# Fitting a Nanobody to ClpS

How can one binder satisfy a greasy patch and the polar loop beside it? This site on the ATP-dependent Clp protease adapter protein ClpS sets methionines and valines next to aspartates and exposed backbone, so covering it means shielding hydrocarbon while supplying hydrogen bonds.

Target: MSVQPVEHIEPQAAETELKPPPLFKVLLLNDDFTPMDFVVEVLQRFFHMNTERAVAIMLKVHHEGMAVCGVYPKDIAATKVAQVTEFARKNGHPLACTMEEA

Starting nanobody: QVQLVESGGGSVQPGGSLRLSCVVSGYTISNLATGWFRQVPGKGLEWVSGISGRNGRTYYADSVKGRFTISQDNAKNTVYLQMNSLKPEDTAMYYCAAREAGGFRDYPLDYWGKGTQVTVSS

Co-folded model of the target and the binder:
């Protein structure tokens, strides 16, 4: 009784060392009170989309209930969520912005 | 032909409660996004709360969250705003307004009531 087989599961550590850092999707959610042009402005200002792209993503949220606006490292995604949320509330809109691991 | 009639306004002391009603005729509220707006004289219109008739989701401005509750009764075609813990800064003319539910809006709200006054003072 000389070997601890449990100590040989180091492959899990090696496997995690090969994984890229986790990325997070930033999502906008539909509602019935936020103006369409405000959503376009949010996408242009905080996600740096041109007008054509911003309108396309806004319409996707409008028709499908949600859309991914970008994919970022955790700290950047959290900053985007906070910035969008603060901007929407300051302007009196209930627009929801969330993040989830990609 | 679509009409929104507010009622339930009045005077109340700070910390008091009121329930506003918005009776809708000419359209079913289950197909509307209905909201409450308020205006203090000399200031712009402020959105207060909203409810989507098609999915029942509710929304609140930060200034009223936790104190106000929006609800609807489809049988009476009526939207309510229960206002608790009222403060002097809640003093305003309150308007019910609505549009067809359908996601982000591209127009001003289509239907407006005449308003009901809420006054919170000692």
């Amino acid at each position: 009784m000389s070997v601890q087989p449990v100590e040989h599961i180091e492959p899990q550590a090696a496997e995690t060392e090969l994984k890229p850092p986790p990325l997070f999707k930033v999502l906008l959610l539909n509602d019935d009170f936020t103006p369409m042009d405000f959503v376009v402005e949010v996408l242009q200002r905080f996600f740096h989309m041109n007008t054509e792209r911003a309108v396309a993503i806004m319409l996707k949220v409008h028709h499908e209930g949600m859309a991914v606006c970008g994919v970022y490292p955790k700290d950047i995604a959290a900053t985007k969520v906070a910035q969008v949320t603060e901007f929407a509330r300051k302007n009196g809109h209930p627009l929801a912005c969330t993040m989830e691991e990609a | 032909q679509v009409q929104l009639v507010e009622s339930g306004g009045g005077s109340v002391q700070p910390g008091g409660s009121l329930r506003l009603s918005c009776v809708v005729s000419g359209y079913t509220i289950s197909n509307l996004a209905t909201g409450w707006f308020r205006q203090v004289p000399g200031k712009g219109l402020e959105w207060v709360s909203g409810i989507s008739g098609r999915n029942g989701r509710t929304y609140y401005a930060d200034s009223v969250k936790g104190r106000f509750t929006i609800s609807q009764d489809n049988a009476k075609n009526t939207v309510y705003l229960q206002m608790n813990s009222l403060k002097p800064e809640d003093t305003a003319m309150y308007y019910c307004a609505a549009r067809e539910a359908g996601g982000f809006r591209d127009y001003p709200l289509d239907y407006w009531g005449k308003g009901t006054q809420v006054t919170v003072s000692s």

Numbering is sequential along each chain, not by an antibody scheme. Every structure and every effect on binding here comes from computation rather than experiment.

At the start, F104 in the binder's CDR3 loop nestles among target residues including M36, V39, M58, V61 and L95, while all three CDRs meet target D32. Each design modifies the incumbent, the best design so far.

## 1. G50D/R99D/R105D

What is the expected binding outcome of G50D/R99D/R105D?

Prediction: Probably much diminished binding.

G50 in CDR2 grazes target F33, while R99 and R105 in CDR3 hydrogen-bond to the backbone of target D32 and F33, respectively. The variant has no reliable pose. Added acids plausibly repel target D31 and D32, though no single change can be blamed.

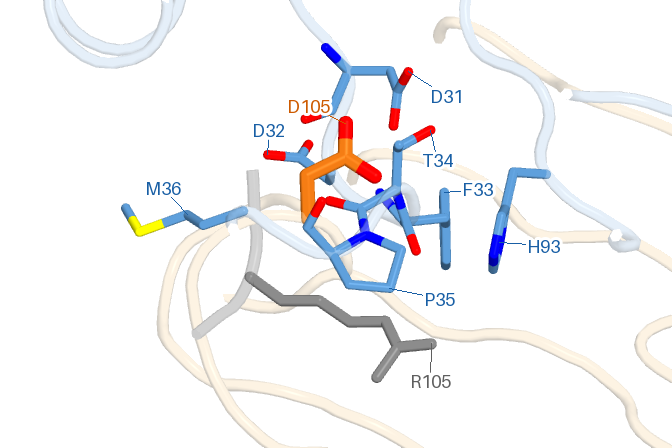
R105D, overlaid on the earlier pose near target F33 and P35, with the old side chain gray, the new one orange and target residues blue. The close-ups each come from a single predicted structure, whose polar contacts are dashed; the text follows the consensus of the predictions, so the two can differ.

## 2. Y59R

Would the Y59R variant outcompete the incumbent for the target?

Prediction: No, plausibly it would lose.

Y59 in CDR2 rests against target D31, F33 and P94. With arginine, the binder's placement becomes uncertain, suggesting that a flexible, charged chain cannot replace a flat ring here.

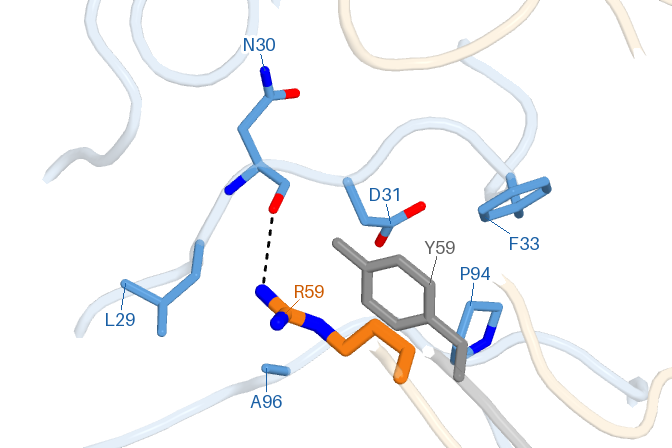
Y59R beside target D31, F33 and P94.

## 3. R54E

Is the R54E variant expected to bind more strongly than the incumbent?

Prediction: No, about equally.

R54 in CDR2 forms a salt bridge with target D32, whereas glutamate makes no lasting contact. The bridge apparently contributes little, since even reversing the charge is tolerated. The incumbent stays.

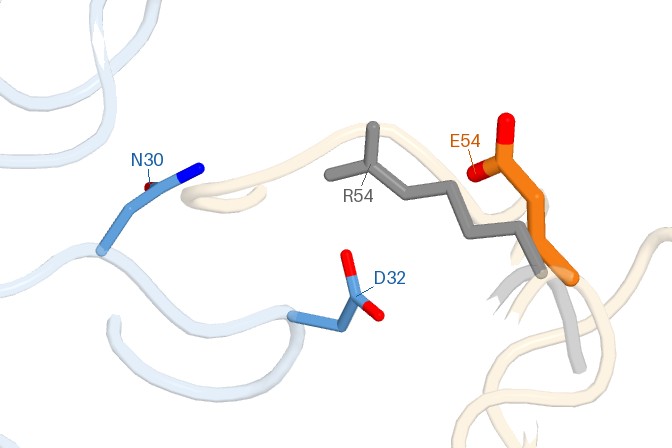
R54E with target N30 and D32.

## 4. S52N/D106E

Is modelled binding worse or better with S52N/D106E?

Prediction: Better, and both changes carry forward.

In CDR2, N52 keeps serine's hydrogen bond to target D32 and adds packing against it. In CDR3, E106 touches target M36 as aspartate does. Elsewhere, framework W47 gains contact with target F33 and framework D62 forms a salt bridge with target R89, while binder R54 loses its bridge. The slightly longer side chains may improve the fit, but their contributions cannot be separated.

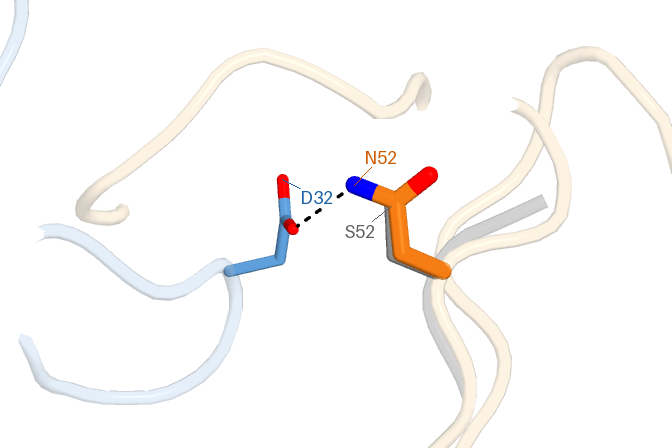
S52N next to target D32.

## 5. A33V/G50S/R99L

Does predicted binding rise after A33V/G50S/R99L?

Prediction: No, it falls steeply.

A33 in CDR1 lies against target D32 and F33, with binder G50 near the same ring. Binder R99 now holds target D32 by both a salt bridge and a hydrogen bond to its backbone. No dependable pose survives the changes. Crowding at the small positions, loss of arginine's polar contacts, or both could be responsible.

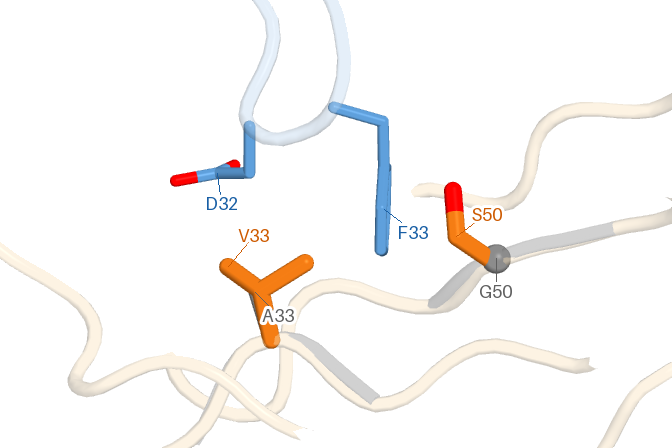
A33V and G50S, overlaid on the earlier pose near target D32 and F33.

## 6. G102A

Would G102A strengthen how the binder grips the target?

Prediction: No, it weakens the grip.

This CDR3 position keeps its backbone hydrogen bond to target D32 and adds one to target H62. However, binder N52 loses its packing against target D32, and binder D62 its salt bridge to target R89. Those distant losses may outweigh the local gain.

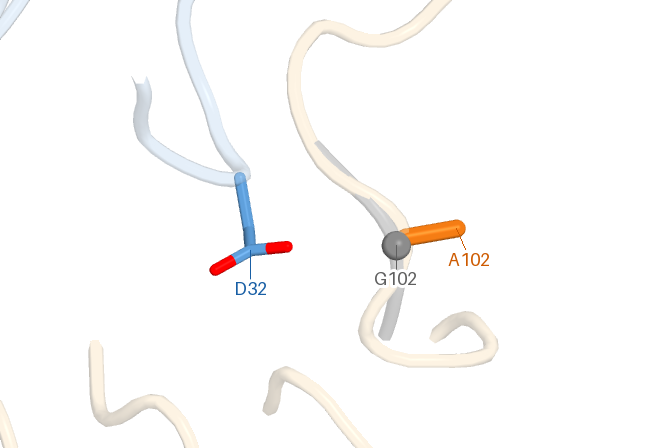
G102A beside target D32.

## 7. R105L

What is the expected binding outcome of R105L?

Prediction: Probably improved binding, making this the incumbent.

Arginine hydrogen-bonds to the backbone of target F33 and leans on target F33 and P35. Leucine gives up that bond and settles against target D32, F33 and T34. Both keep the backbone-to-backbone hydrogen bonds with target T34 and M36. Compact nonpolar packing seems to more than repay the lost bond.

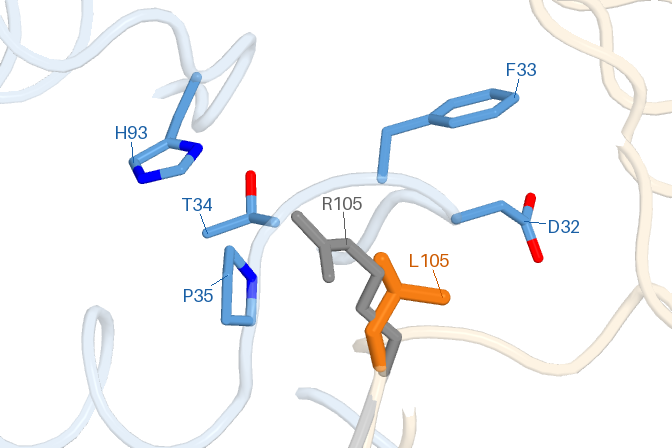
R105L among target D32, F33, T34 and P35.

## 8. L109F

Would the L109F variant outcompete the incumbent?

Prediction: Yes, plausibly it would, and it takes over.

L109 in CDR3 has no consistent contact, but phenylalanine reaches target F33. Bringing two aromatic rings together likely explains the gain, even though binder N52 and L105 stop packing against target D32.

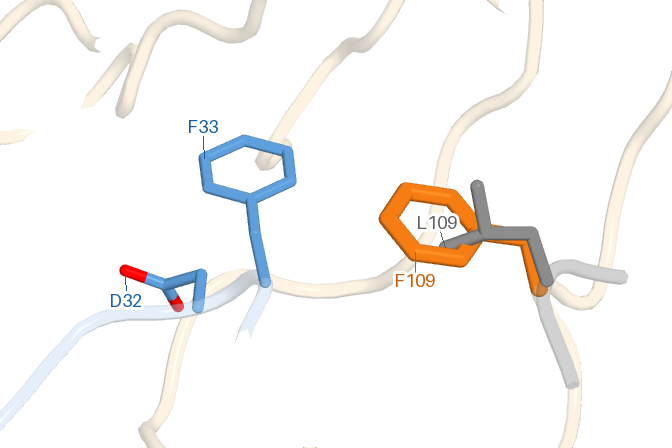
L109F with target D32 and F33.

## 9. L105R/E106S

Is the L105R/E106S variant predicted to be a stronger binder than the incumbent?

Prediction: No, weaker.

Arginine trades leucine's packing against target T34 for its former contacts with target F33 and P35. Serine only brushes target M36, which glutamate rests against. Undoing a helpful change and shortening the neighboring side chain could each cost something.

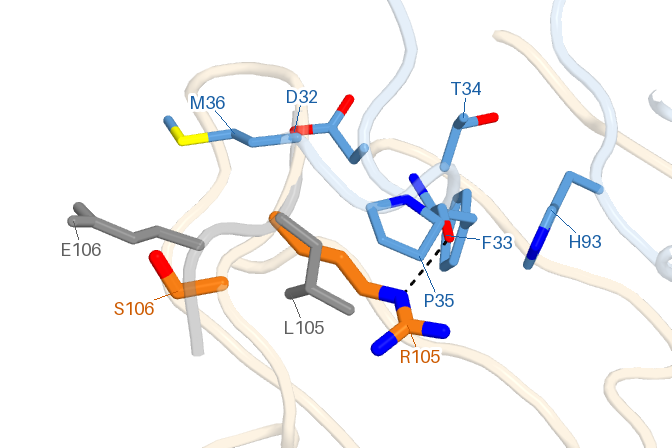
L105R and E106S along target F33, T34, P35 and M36.

## 10. L105P

Is modelled binding worse or better with L105P?

Prediction: Far worse.

Proline touches target M36, but leucine's backbone hydrogen bonds with target T34 and M36 vanish. Proline lacks an amide hydrogen and restricts the chain's shape, so the likely lesson is that this position's backbone matters greatly.

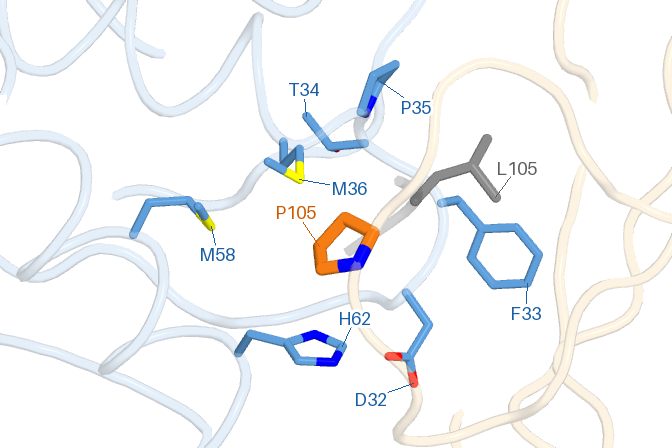
L105P near target T34, P35 and M36.

## 11. T34R

Does predicted binding rise after T34R in the binder?

Prediction: No, it falls.

This CDR1 residue only skims target F33, whether threonine or arginine. The contacts do not explain the loss.

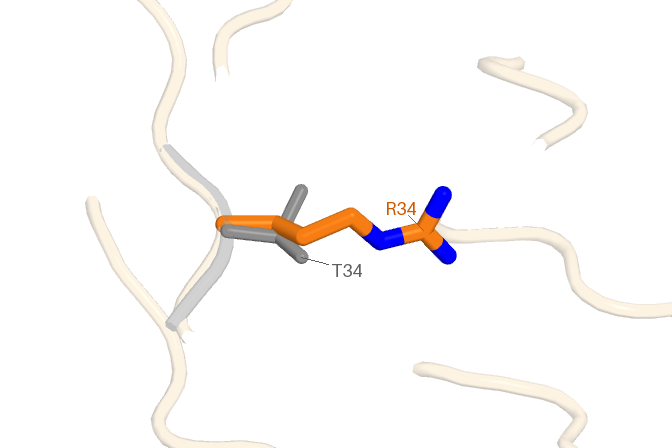
T34R in the binder, with no target residue close enough to draw.

## 12. T34I/L105R/Y107G

Would T34I/L105R/Y107G strengthen the binder's grip?

Prediction: Yes, it strengthens binding, and all three changes carry forward.

Binder I34 still only skims target F33, and CDR3 position 107 has no persistent contact before or after. R105 regains its hydrogen bond to target F33 and its packing against target F33 and P35. Because leucine beats arginine when compared alone, the gain may involve the other changes, perhaps through loop shape. The contacts cannot settle this.

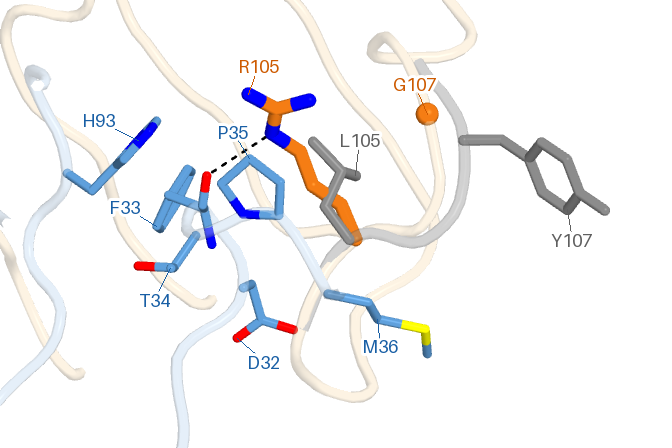
L105R and Y107G with target F33, T34, P35 and M36.

## 13. A101V

What is the expected binding outcome of A101V?

Prediction: Probably unchanged binding, so alanine stays.

In CDR3, valine turns a glancing touch on target D32 into real packing. Extra hydrocarbon against a charged residue presumably offers little.

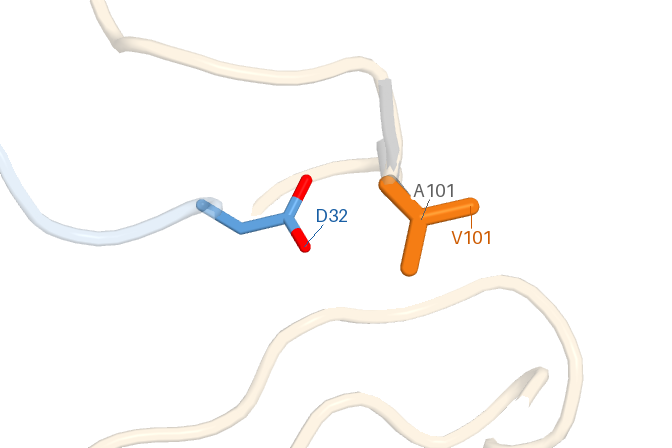
A101V next to target D32.

## 14. Y59F

Would the Y59F variant outcompete the incumbent?

Prediction: Plausibly not; they look evenly matched.

Phenylalanine preserves the packing against target D31, F33 and P94, and binder R57 gains a hydrogen bond to the backbone of target N30. Together with Y59R, this suggests that the ring matters and the hydroxyl is optional. Tyrosine remains.

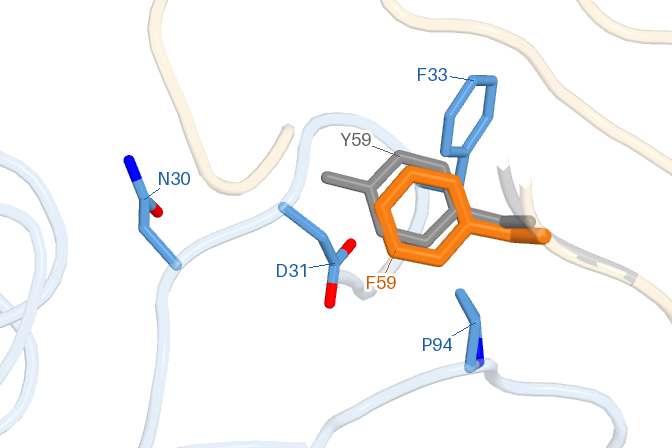
Y59F among target N30, D31, F33 and P94.

## 15. G102T

Is the G102T variant expected to bind more strongly than the incumbent?

Prediction: No, about equally, so glycine stays.

Threonine retains the backbone hydrogen bond to target D32. It is larger than alanine, so bulk alone cannot explain the G102A result, although the two changes are made in different incumbents.

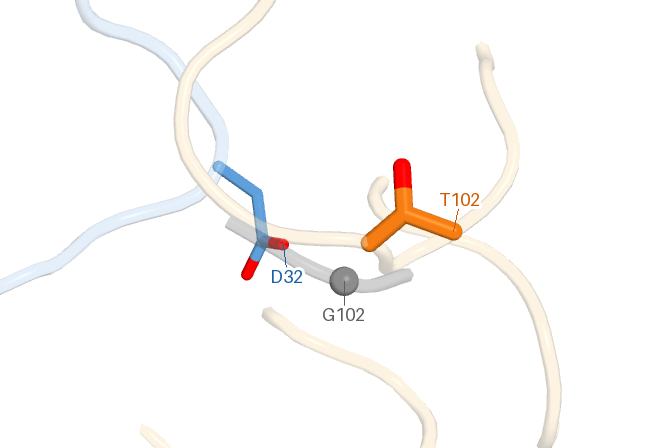
G102T beside target D32.

## 16. A33N/F104Y

Is modelled binding worse or better with A33N/F104Y?

Prediction: Far worse.

Binder F104 fills the hydrophobic pocket while its backbone hydrogen-bonds to target N30, D31 and H62, and binder A33 sits against target D32 and F33. The variant cannot be placed with confidence. Burying a hydroxyl could be costly, as could squeezing asparagine into alanine's space, but neither change is tried alone.

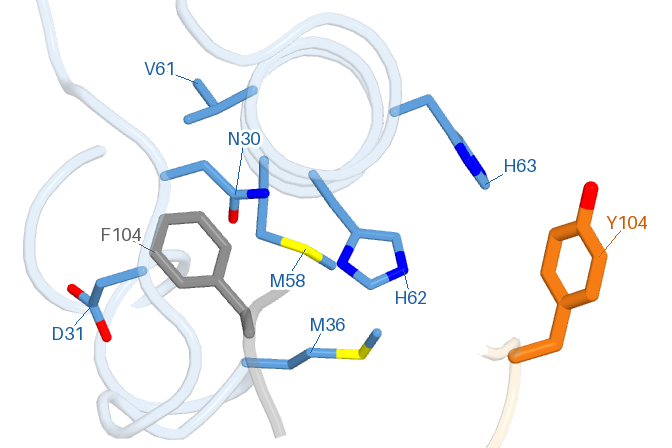
F104Y, overlaid on the earlier pose among target M36, M58, V61 and H62.

## What this target wants

The best design overall is design 12: QVQLVESGGGSVQPGGSLRLSCVVSGYTISNLAIGWFRQVPGKGLEWVSGINGRNGRTYYADSVKGRFTISQDNAKNTVYLQMNSLKPEDTAMYYCAAREAGGFREGPFDYWGKGTQVTVSS

It carries T34I/S52N/D106E/Y107G/L109F, with arginine restored at 105. Its modelled interface is confident, and its predicted binding is far better than the starting nanobody's.

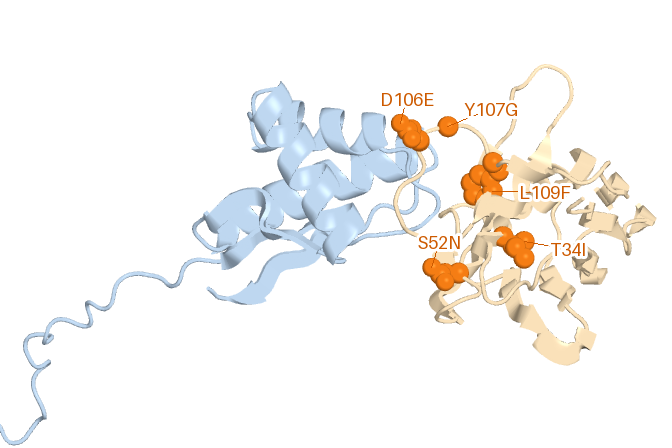
The whole final complex, with the target pale blue, the binder pale orange and side chains that differ from the start as orange spheres.

The predictions favor a binder that keeps phenylalanine at 104 in the hydrophobic pocket and hydrogen-bonds to the target's loop through the backbone of positions 102 to 105. Leucine or arginine can serve at 105, with leucine ahead in the only direct comparison. Around target F33, they favor aromatic rings at binder positions 59 and 109. The best designs also keep binder A33 and G50 small, offer R99 and N52 to target D32, and rest E106 against target M36, although the evidence for these comes from combined changes.

They argue against proline at binder position 105, arginine at 34 or 59, and a cluster of new acids facing the target's aspartates. Larger, more polar residues at 33 and 104 are also disfavored, at least together.